The target was a DUF4258 domain-containing protein from Acetobacteraceae.

Target sequence: MPHDAERRRLQNAITQGARIVWTAHAKERSQERHISKLIAERVLRRGNIDQIEAPLNGDEAWRVVGTDNDGRRIGVVVTLKDDVCIIRIITVMALR

Starting nanobody (VHH) binder, numbered sequentially along the chain: QVQLQESGGGLVQAGGSLRLSCAASGRTSSTAATGWFRQAPGKEREFVATVSSLDPDPVYADFVKGRFTLSRDNAKNMVYLQMNSLKPEDTAVYYCGASSSWGDPRDVANFAYWGQGTQVTVSS

Co-folded model of the target and the binder:
């Protein structure tokens, strides 16, 4: 699978009890797109990383993809702060 | 290392339409979000519409109210703003911007790369 190393880092952080922090933007998208925190966090635990972006002055971000209970494809974009064990959810989306 | 160039501005009557284009070149994969901001004389640059590299659905300012549509052509590194039902209040210089970080895509402070701007003037 592509990005297996990044997926393992994310899984390790989750297993170590990383604090999941939602940005204001991610909360708005969750409401707009009817993607609950429970579903988004399940996608983080079970999903695969399909895209990585490393902007010049920001943290590397990973898009984790999975499905909701109705089979809708869900993307959850996160950054990982290993040193402080924080997973920031940047946005959530329905994928086509 | 990202260069942005706007085009498509001009003078239009109220109720009319314009399509703005933004051509991106350089290290376009180094940006988190791209889109449009505007600045009227004596006012601060304000958010209009942006789209993230990892989230295909754009965000729009409340004043847009469905009148503007942001679209993207990734193969051509182009971002477009279709502006319909234009009002005199839309008169401004429109800037294409690109962010270099994962901050709020509506916040101008997160955008580090800017084009030169294109003037949109809507007469009553």
């Amino acid at each position: 699978m592509p990005h297996d190393a990044e997926r393992r880092r994310l899984q390790n952080a989750i297993t170590q009890g990383a604090r999941i922090v939602w940005t204001a933007h991610a909360k708005e998208r969750s409401q707009e797109r009817h993607i609950s925190k429970l579903i988004a966090e399940r996608v983080l635990r079970r999903g695969n990383i399909d895209q990585i972006e490393a902007p010049l002055n920001g943290d590397e971000a990973w898009r984790v993809v999975g499905t909701d209970n109705d089979g809708r494809r869900i993307g959850v974009v996160v950054t990982l702060k290993d040193d402080v064990c924080i997973i920031r959810i940047i946005t959530v989306m329905a994928l086509r | 290392q990202v260069q942005l160039q706007e085009s498509g501005g001009g003078l239009v009557q109220a109720g009319g339409s314009l399509r703005l284009s933004c051509a991106a070149s350089g290290r376009t994969s180094s940006t988190a979000a791209t889109g449009w901001f505007r600045q009227a004389p004596g006012k601060e640059r304000e958010f209009v519409a942006t789209v993230s590299s990892l989230d295909p659905d754009p965000v729009y300012a409340d004043f847009v109210k469905g009148r503007f549509t942001l679209s993207r052509d990734n193969a051509k590194n182009m971002v477009y703003l279709q502006m319909n039902s234009l009002k005199p209040e839309d008169t401004a210089v429109y800037y294409c911007g690109a962010s270099s970080s994962w901050g709020d895509p509506r916040d101008v402070a997160n955008f580090a790369y800017w084009g030169q701007g294109t003037q949109v003037t809507v007469s009553s």

Every structure and binding outcome described here came from computation, not from experiment.

The first variant carried tyrosine in place of Asp57 in the binder's CDR2, and predicted binding improved. The aspartate had formed a salt bridge with target Arg33 and a backbone hydrogen bond to target Arg29. Tyrosine gave these up but still lay against Arg33, reached target Met93 and hydrogen-bonded to the backbone of target Ala94. Its broad ring and polar tip apparently outweighed the charge pair. This variant became the current lead.

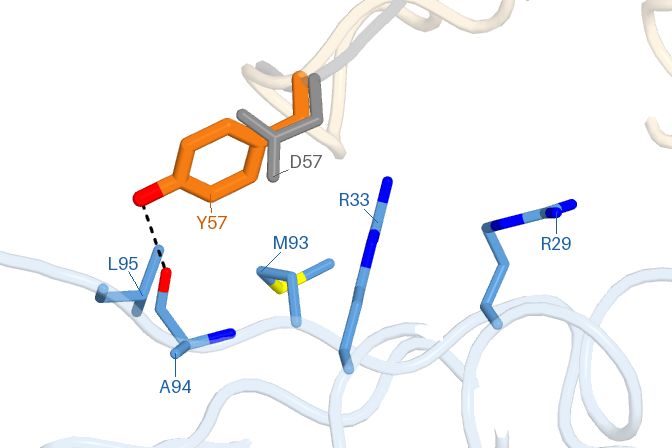
Tyrosine (orange) in place of binder Asp57 (gray), with target Arg29, Arg33, Met93, Ala94 and Leu95 in blue. Throughout, dashed lines are the polar contacts of just the one model drawn; only those that persist from model to model count as bonds in the text.

Also within CDR2, tyrosine in place of Ser52 increased the binder's predicted affinity. Serine had made no lasting contact, whereas the larger ring rested against target His25, Ile90 and Thr91, probably filling space that had been left open. The substitution was carried forward alongside Tyr57.

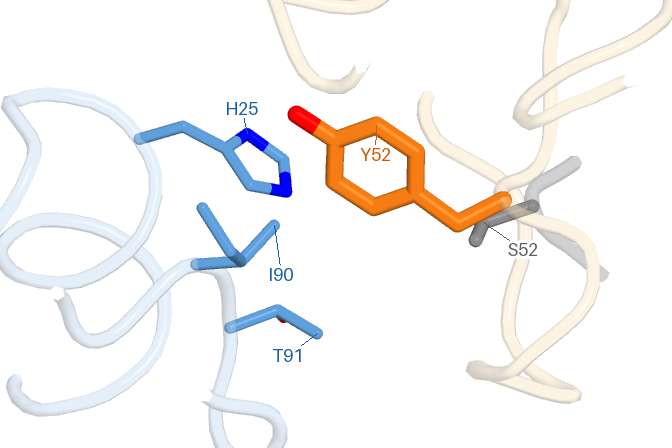
Tyrosine in place of binder Ser52, with target His25, Ile90 and Thr91.

Serine in place of Ala109 in CDR3 was examined next, and modelled binding was essentially unaffected. Neither side chain engaged the target steadily. A contact between binder Gln1 and target Leu56, which had appeared with Tyr52, vanished at no evident cost. Ala109 was retained.

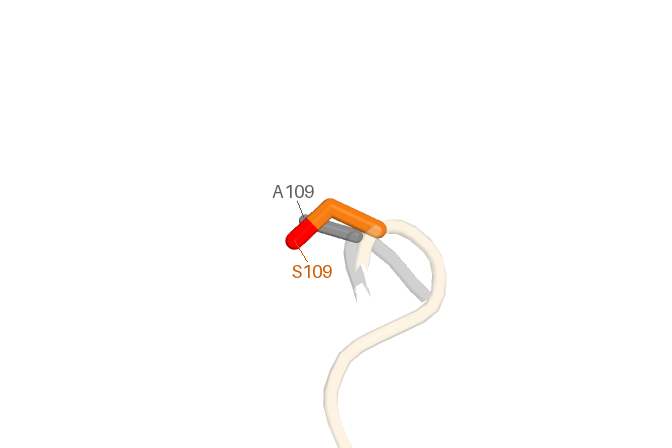
Serine in place of binder Ala109, with no target residue near enough to draw.

Alanine in place of Ser30 in CDR1, combined with threonine in place of Ser100 in CDR3, was predicted to be roughly affinity-neutral. Both new residues added packing against target Leu56, while the backbone hydrogen bonds to target Leu56, Asn57 and Gly58 persisted. Reliance on the main chain may explain the tolerance along this target loop. Neither substitution was kept.

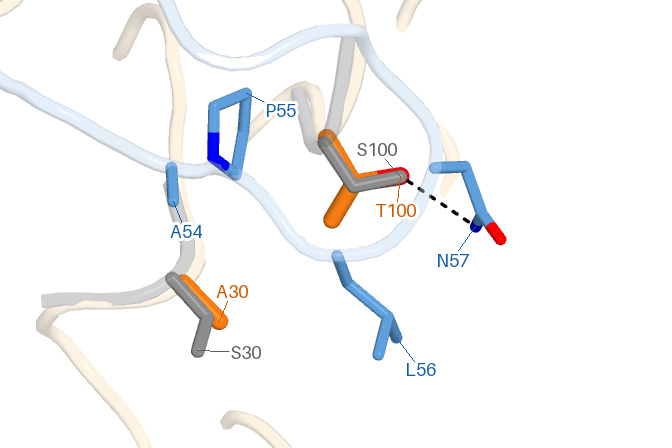
Alanine and threonine in place of binder Ser30 and Ser100, with target Ala54, Pro55, Leu56 and Asn57.

With alanine in place of Ser53 and threonine in place of Val59, both in CDR2, computed binding was about the same. Alanine lay against target Glu53 as serine had. Valine had only grazed target His25 and Arg29; threonine packed against the former and hydrogen-bonded to the latter. The pair brought no net benefit, and the current lead stood.

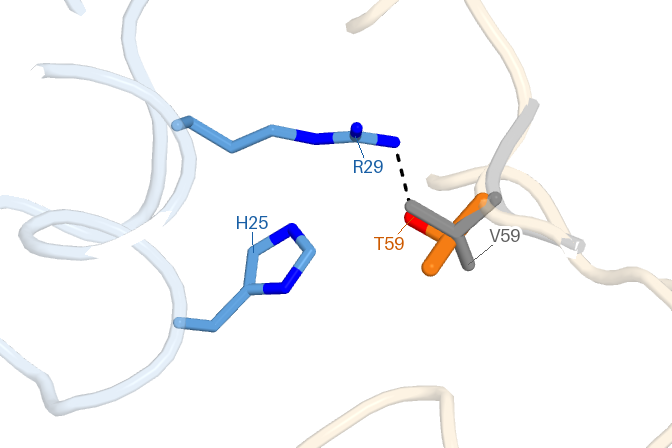
Threonine in place of binder Val59, with target His25 and Arg29.

In CDR2, glycine in place of Asp55 sharply decreased predicted affinity. Removing the side chain eliminated a salt bridge with target Arg33, a hydrogen bond and packing with target Thr91, and nearly all contact with target Met93. Binder Ser53 and Gln1 also lost their contacts. The aspartate appeared to be a polar anchor, and glycine may additionally have loosened the loop. Asp55 stayed.

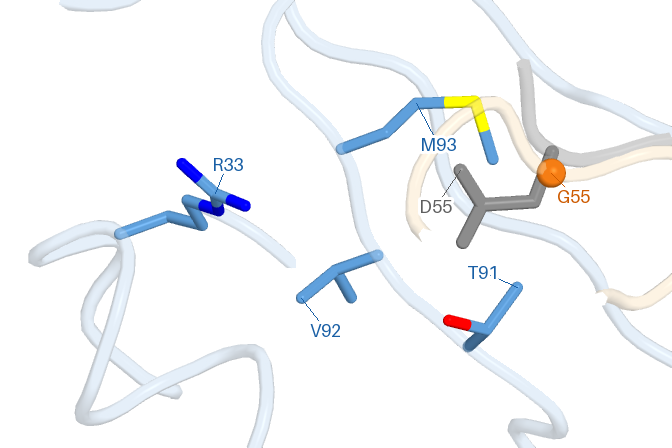
Glycine in place of binder Asp55, with target Arg33, Thr91, Val92 and Met93.

When threonine was tested in place of binder Tyr52, modelled binding diminished. The short, branched side chain merely brushed target His25 and no longer reached target Ile90 or Thr91, suggesting that this patch called for the ring's reach. A new contact between binder Trp102 and target Gly58 did not compensate, and tyrosine was kept.

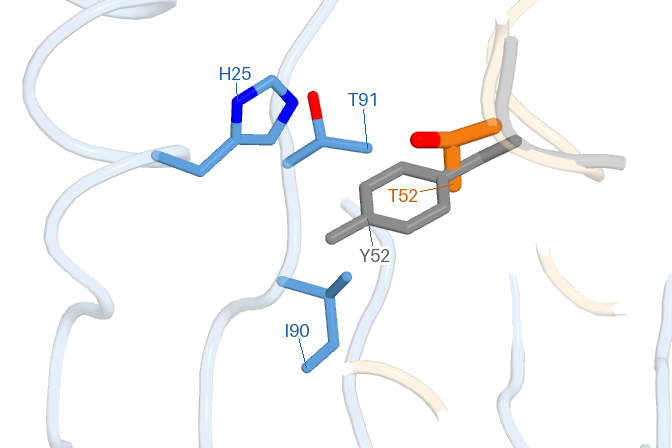
Threonine in place of binder Tyr52, with target His25, Ile90 and Thr91.

Threonine in place of binder Val59, this time alone, was close to neutral for predicted affinity. It again hydrogen-bonded to target Arg29, which valine had only skimmed. Such a bond may do little more than replace bonds to water. The current lead was unchanged.

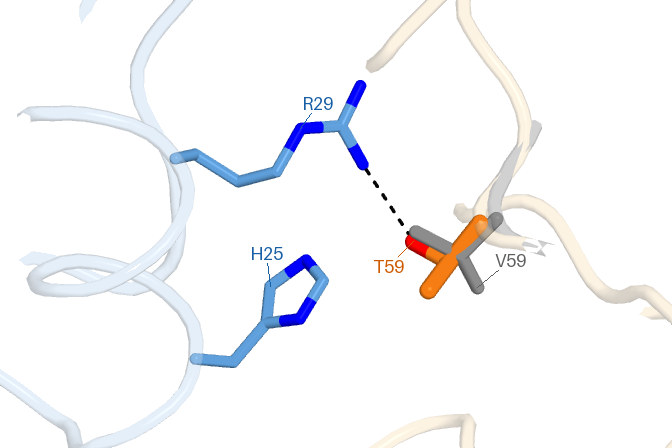
Threonine alone in place of binder Val59, with target His25 and Arg29.

With asparagine in place of Leu54 in CDR2, predicted binding was greatly reduced. Leucine had nestled among target Gln51, Glu53, Ala61 and Val77 and made a backbone hydrogen bond to target Arg63. The variant could not be placed reliably on the target, so its contacts were unknown. A polar amide was probably a poor partner for the nonpolar Ala61 and Val77, and leucine remained.

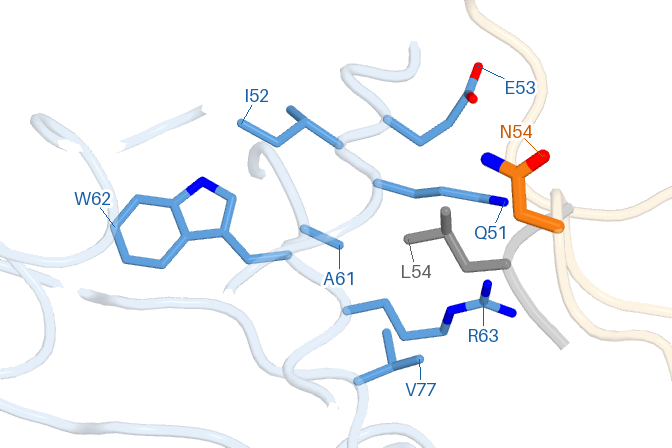
Asparagine in place of binder Leu54, overlaid on the earlier design's pose, with target Gln51, Glu53, Ala61, Arg63 and Val77.

Within the binder, valine in place of Tyr57 decreased the expected affinity. Valine kept contact with target Arg33 and recovered the backbone hydrogen bond to target Arg29, but was apparently too short to engage target Met93 or Ala94. The neighbouring binder Pro56 also lost touch with target Leu95. The variant was set aside.

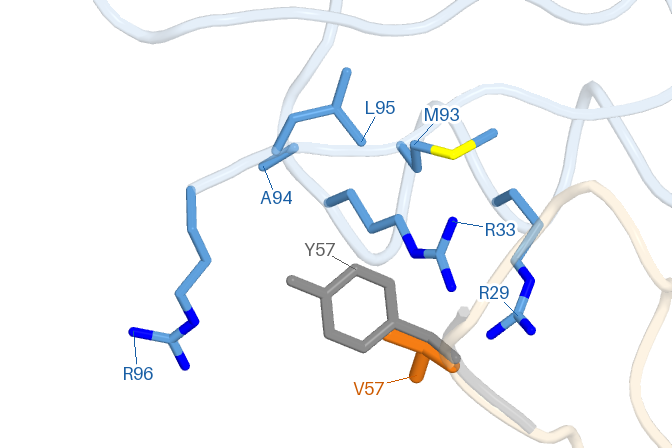
Valine in place of binder Tyr57, with target Arg29, Arg33, Met93, Ala94 and Leu95.

Alanine in place of Arg27 in CDR1 and valine in place of Pro56 in CDR2 were examined together, and computed binding was enhanced. Position 27 had no stable contact before or after. Proline had touched only target Leu95, whereas valine also covered target Met93. Nearby, binder Tyr57 gained a backbone hydrogen bond to target Arg33, and binder Val59 settled against target His25. The contacts pointed to position 56, although this variant could not separate the substitutions. Both entered the current lead.

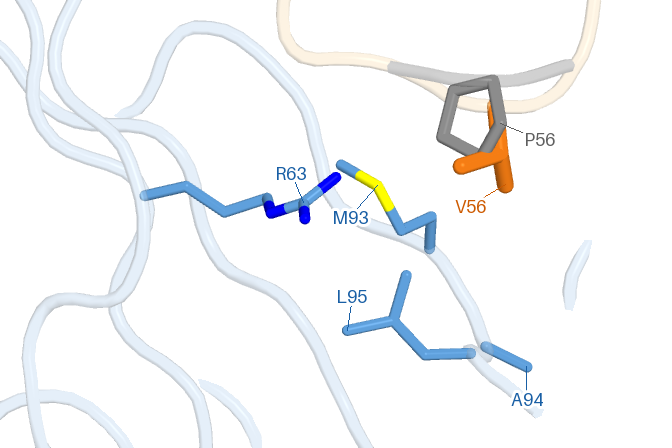
Valine in place of binder Pro56, with target Arg63, Met93, Ala94 and Leu95.

Isoleucine in place of binder Leu54 was predicted to reduce affinity. It retained leucine's packing partners and added target Trp62 and Arg63, but the backbone hydrogen bond to Arg63 disappeared, as did the contact of binder Ser53 with target Glu53. Branching closer to the main chain may have shifted the loop, so shape seemed to matter as well as hydrophobicity. Leucine was kept.

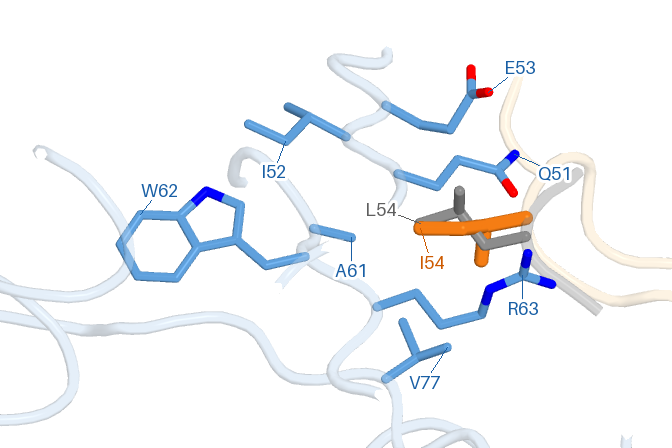
Isoleucine in place of binder Leu54, with target Gln51, Glu53, Ala61, Trp62, Arg63 and Val77.

After arginine was restored in place of binder Ala27, predicted binding was essentially unchanged. Alanine had no steady partner, and arginine made only glancing contact with target Leu56. This reversal indicated that the earlier paired gain came from Val56. The current lead kept Ala27.

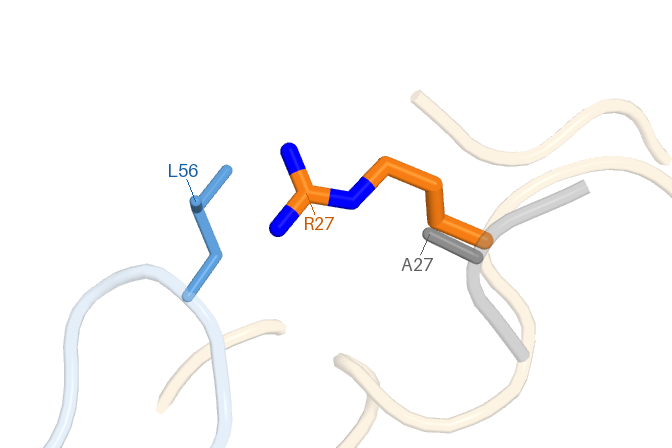
Arginine in place of binder Ala27, with target Leu56.

In the binder, leucine in place of Tyr57 lowered the modelled affinity. It preserved the packing and backbone hydrogen bond with target Arg33 but lost target Met93 and the bond to target Ala94. Hydrophobic bulk alone seemed unable to replace a long ring ending in a hydroxyl, and the substitution was dropped.

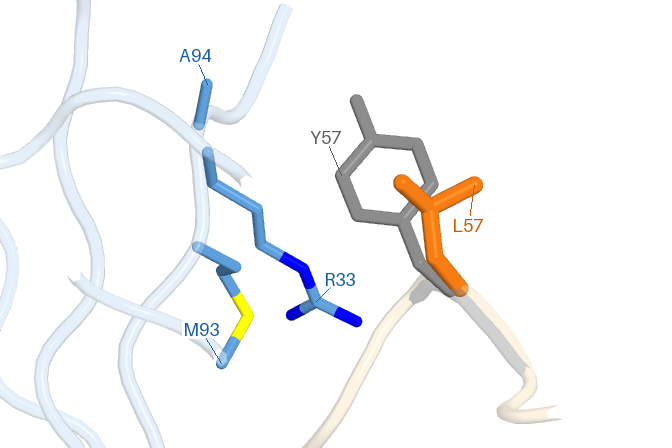
Leucine in place of binder Tyr57, with target Arg33, Met93 and Ala94.

A return to proline in place of binder Val56 was then examined, and it diminished predicted binding. Contact with target Leu95 survived, but that with target Met93 did not. Binder Tyr57 lost its backbone hydrogen bond to target Arg33, and binder Val59 its packing against target His25 and Arg29. This isolated the benefit of Val56, which was retained, and suggested that proline's constrained backbone held its neighbours less favorably.

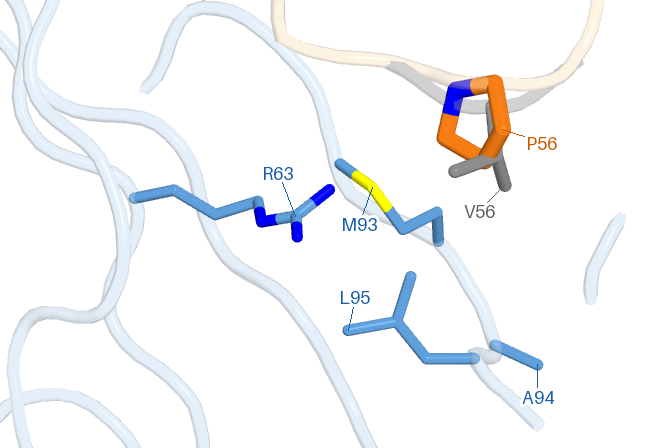
Proline in place of binder Val56, with target Arg63, Met93, Ala94 and Leu95.

Glutamate in place of binder Tyr57 was computed to be affinity-reducing. Like the original aspartate, it formed a salt bridge with target Arg33 and a backbone hydrogen bond to target Arg29 while missing target Met93 and Ala94. Binder Asp55 gained a salt bridge with Arg29, and binder Val59 parted from target His25. Charge pairing again appeared to be worth less than tyrosine's fit, and the current lead stood.

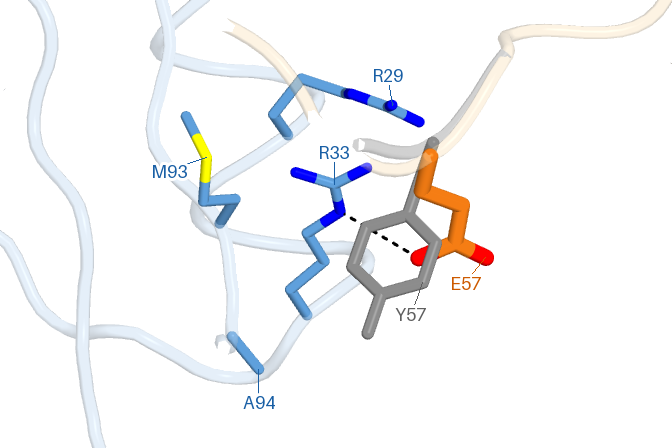
Glutamate in place of binder Tyr57, with target Arg29, Arg33, Met93 and Ala94.

With glutamate in place of binder Val56, expected binding stayed about level. Glutamate maintained the packing against target Met93 and Leu95, presumably through its methylene groups, and added a salt bridge with target Arg63. The cost of stripping water from the charges may have offset that addition. Valine remained.

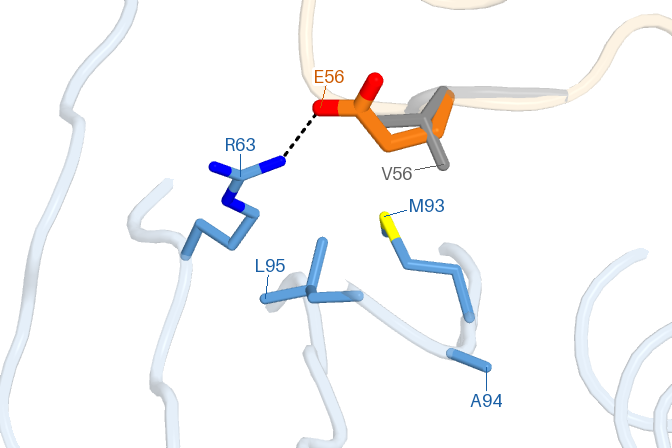
Glutamate in place of binder Val56, with target Arg63, Met93, Ala94 and Leu95.

Within the binder, tryptophan in place of Tyr52 greatly decreased predicted affinity. It met the same target residues, His25, Ile90 and Thr91, while binder Asp55 lost its packing against Thr91 and binder Val59 against His25. The larger ring may have crowded its neighbours, but the contacts did not fully explain so large a loss. Tyrosine was retained.

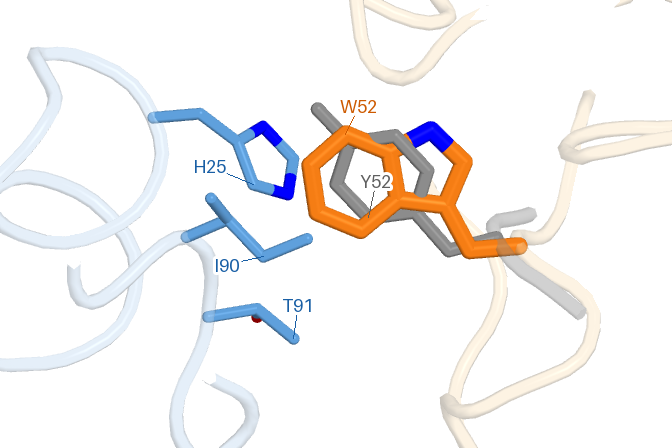
Tryptophan in place of binder Tyr52, with target His25, Ile90 and Thr91.

The best design overall carried alanine in place of Arg27, tyrosine in place of Ser52, valine in place of Pro56 and tyrosine in place of Asp57. Its interface was modelled with confidence, and its predicted binding was far better than that of the starting nanobody.

Final sequence: QVQLQESGGGLVQAGGSLRLSCAASGATSSTAATGWFRQAPGKEREFVATVYSLDVYPVYADFVKGRFTLSRDNAKNMVYLQMNSLKPEDTAVYYCGASSSWGDPRDVANFAYWGQGTQVTVSS

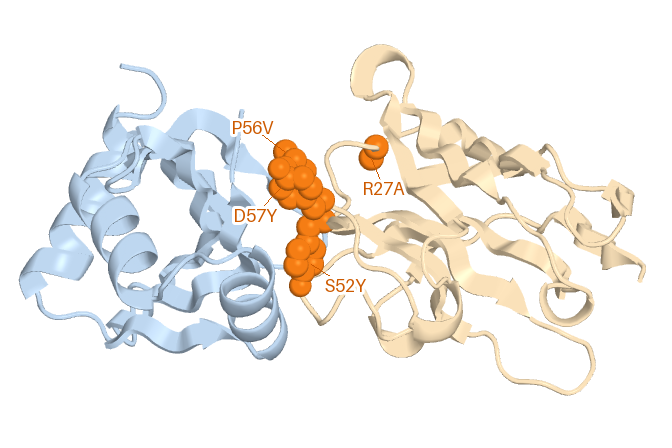
The whole final complex, with the target pale blue, the binder pale orange and the side chains that differ from the start as orange spheres.

Against this target, the predictions favored a closely fitted CDR2. They called for leucine at binder position 54, against the target strands bearing Ala61 and Val77, and aspartate at 55, paired with target Arg33 and Thr91. Tyrosine was preferred at binder position 52, covering target His25, Ile90 and Thr91, and at 57, spanning target Arg33, Met93 and Ala94. Binder position 56 did best with a residue reaching both target Met93 and Leu95, whether valine or glutamate.

Outside CDR2, binder Ser30 and Ser100 held the target loop from Leu56 to Gly58 largely through backbone hydrogen bonds and tolerated conservative substitution. Binder Trp102 lay against target Glu53, Pro55, Ala61 and Ile90, and binder Arg106 paired with target Glu28, but neither was varied, so their preferences remained untested. The substitutions tried at binder positions 27, 53, 59 and 109 made little difference.

The predictions disfavored a small side chain or tryptophan at binder position 52, asparagine or isoleucine at 54, glycine at 55, proline at 56, and acidic or aliphatic residues at 57. Overall, they favored side chains that extended packing while preserving their neighbours' contacts, and an added hydrogen bond or salt bridge was not enough by itself.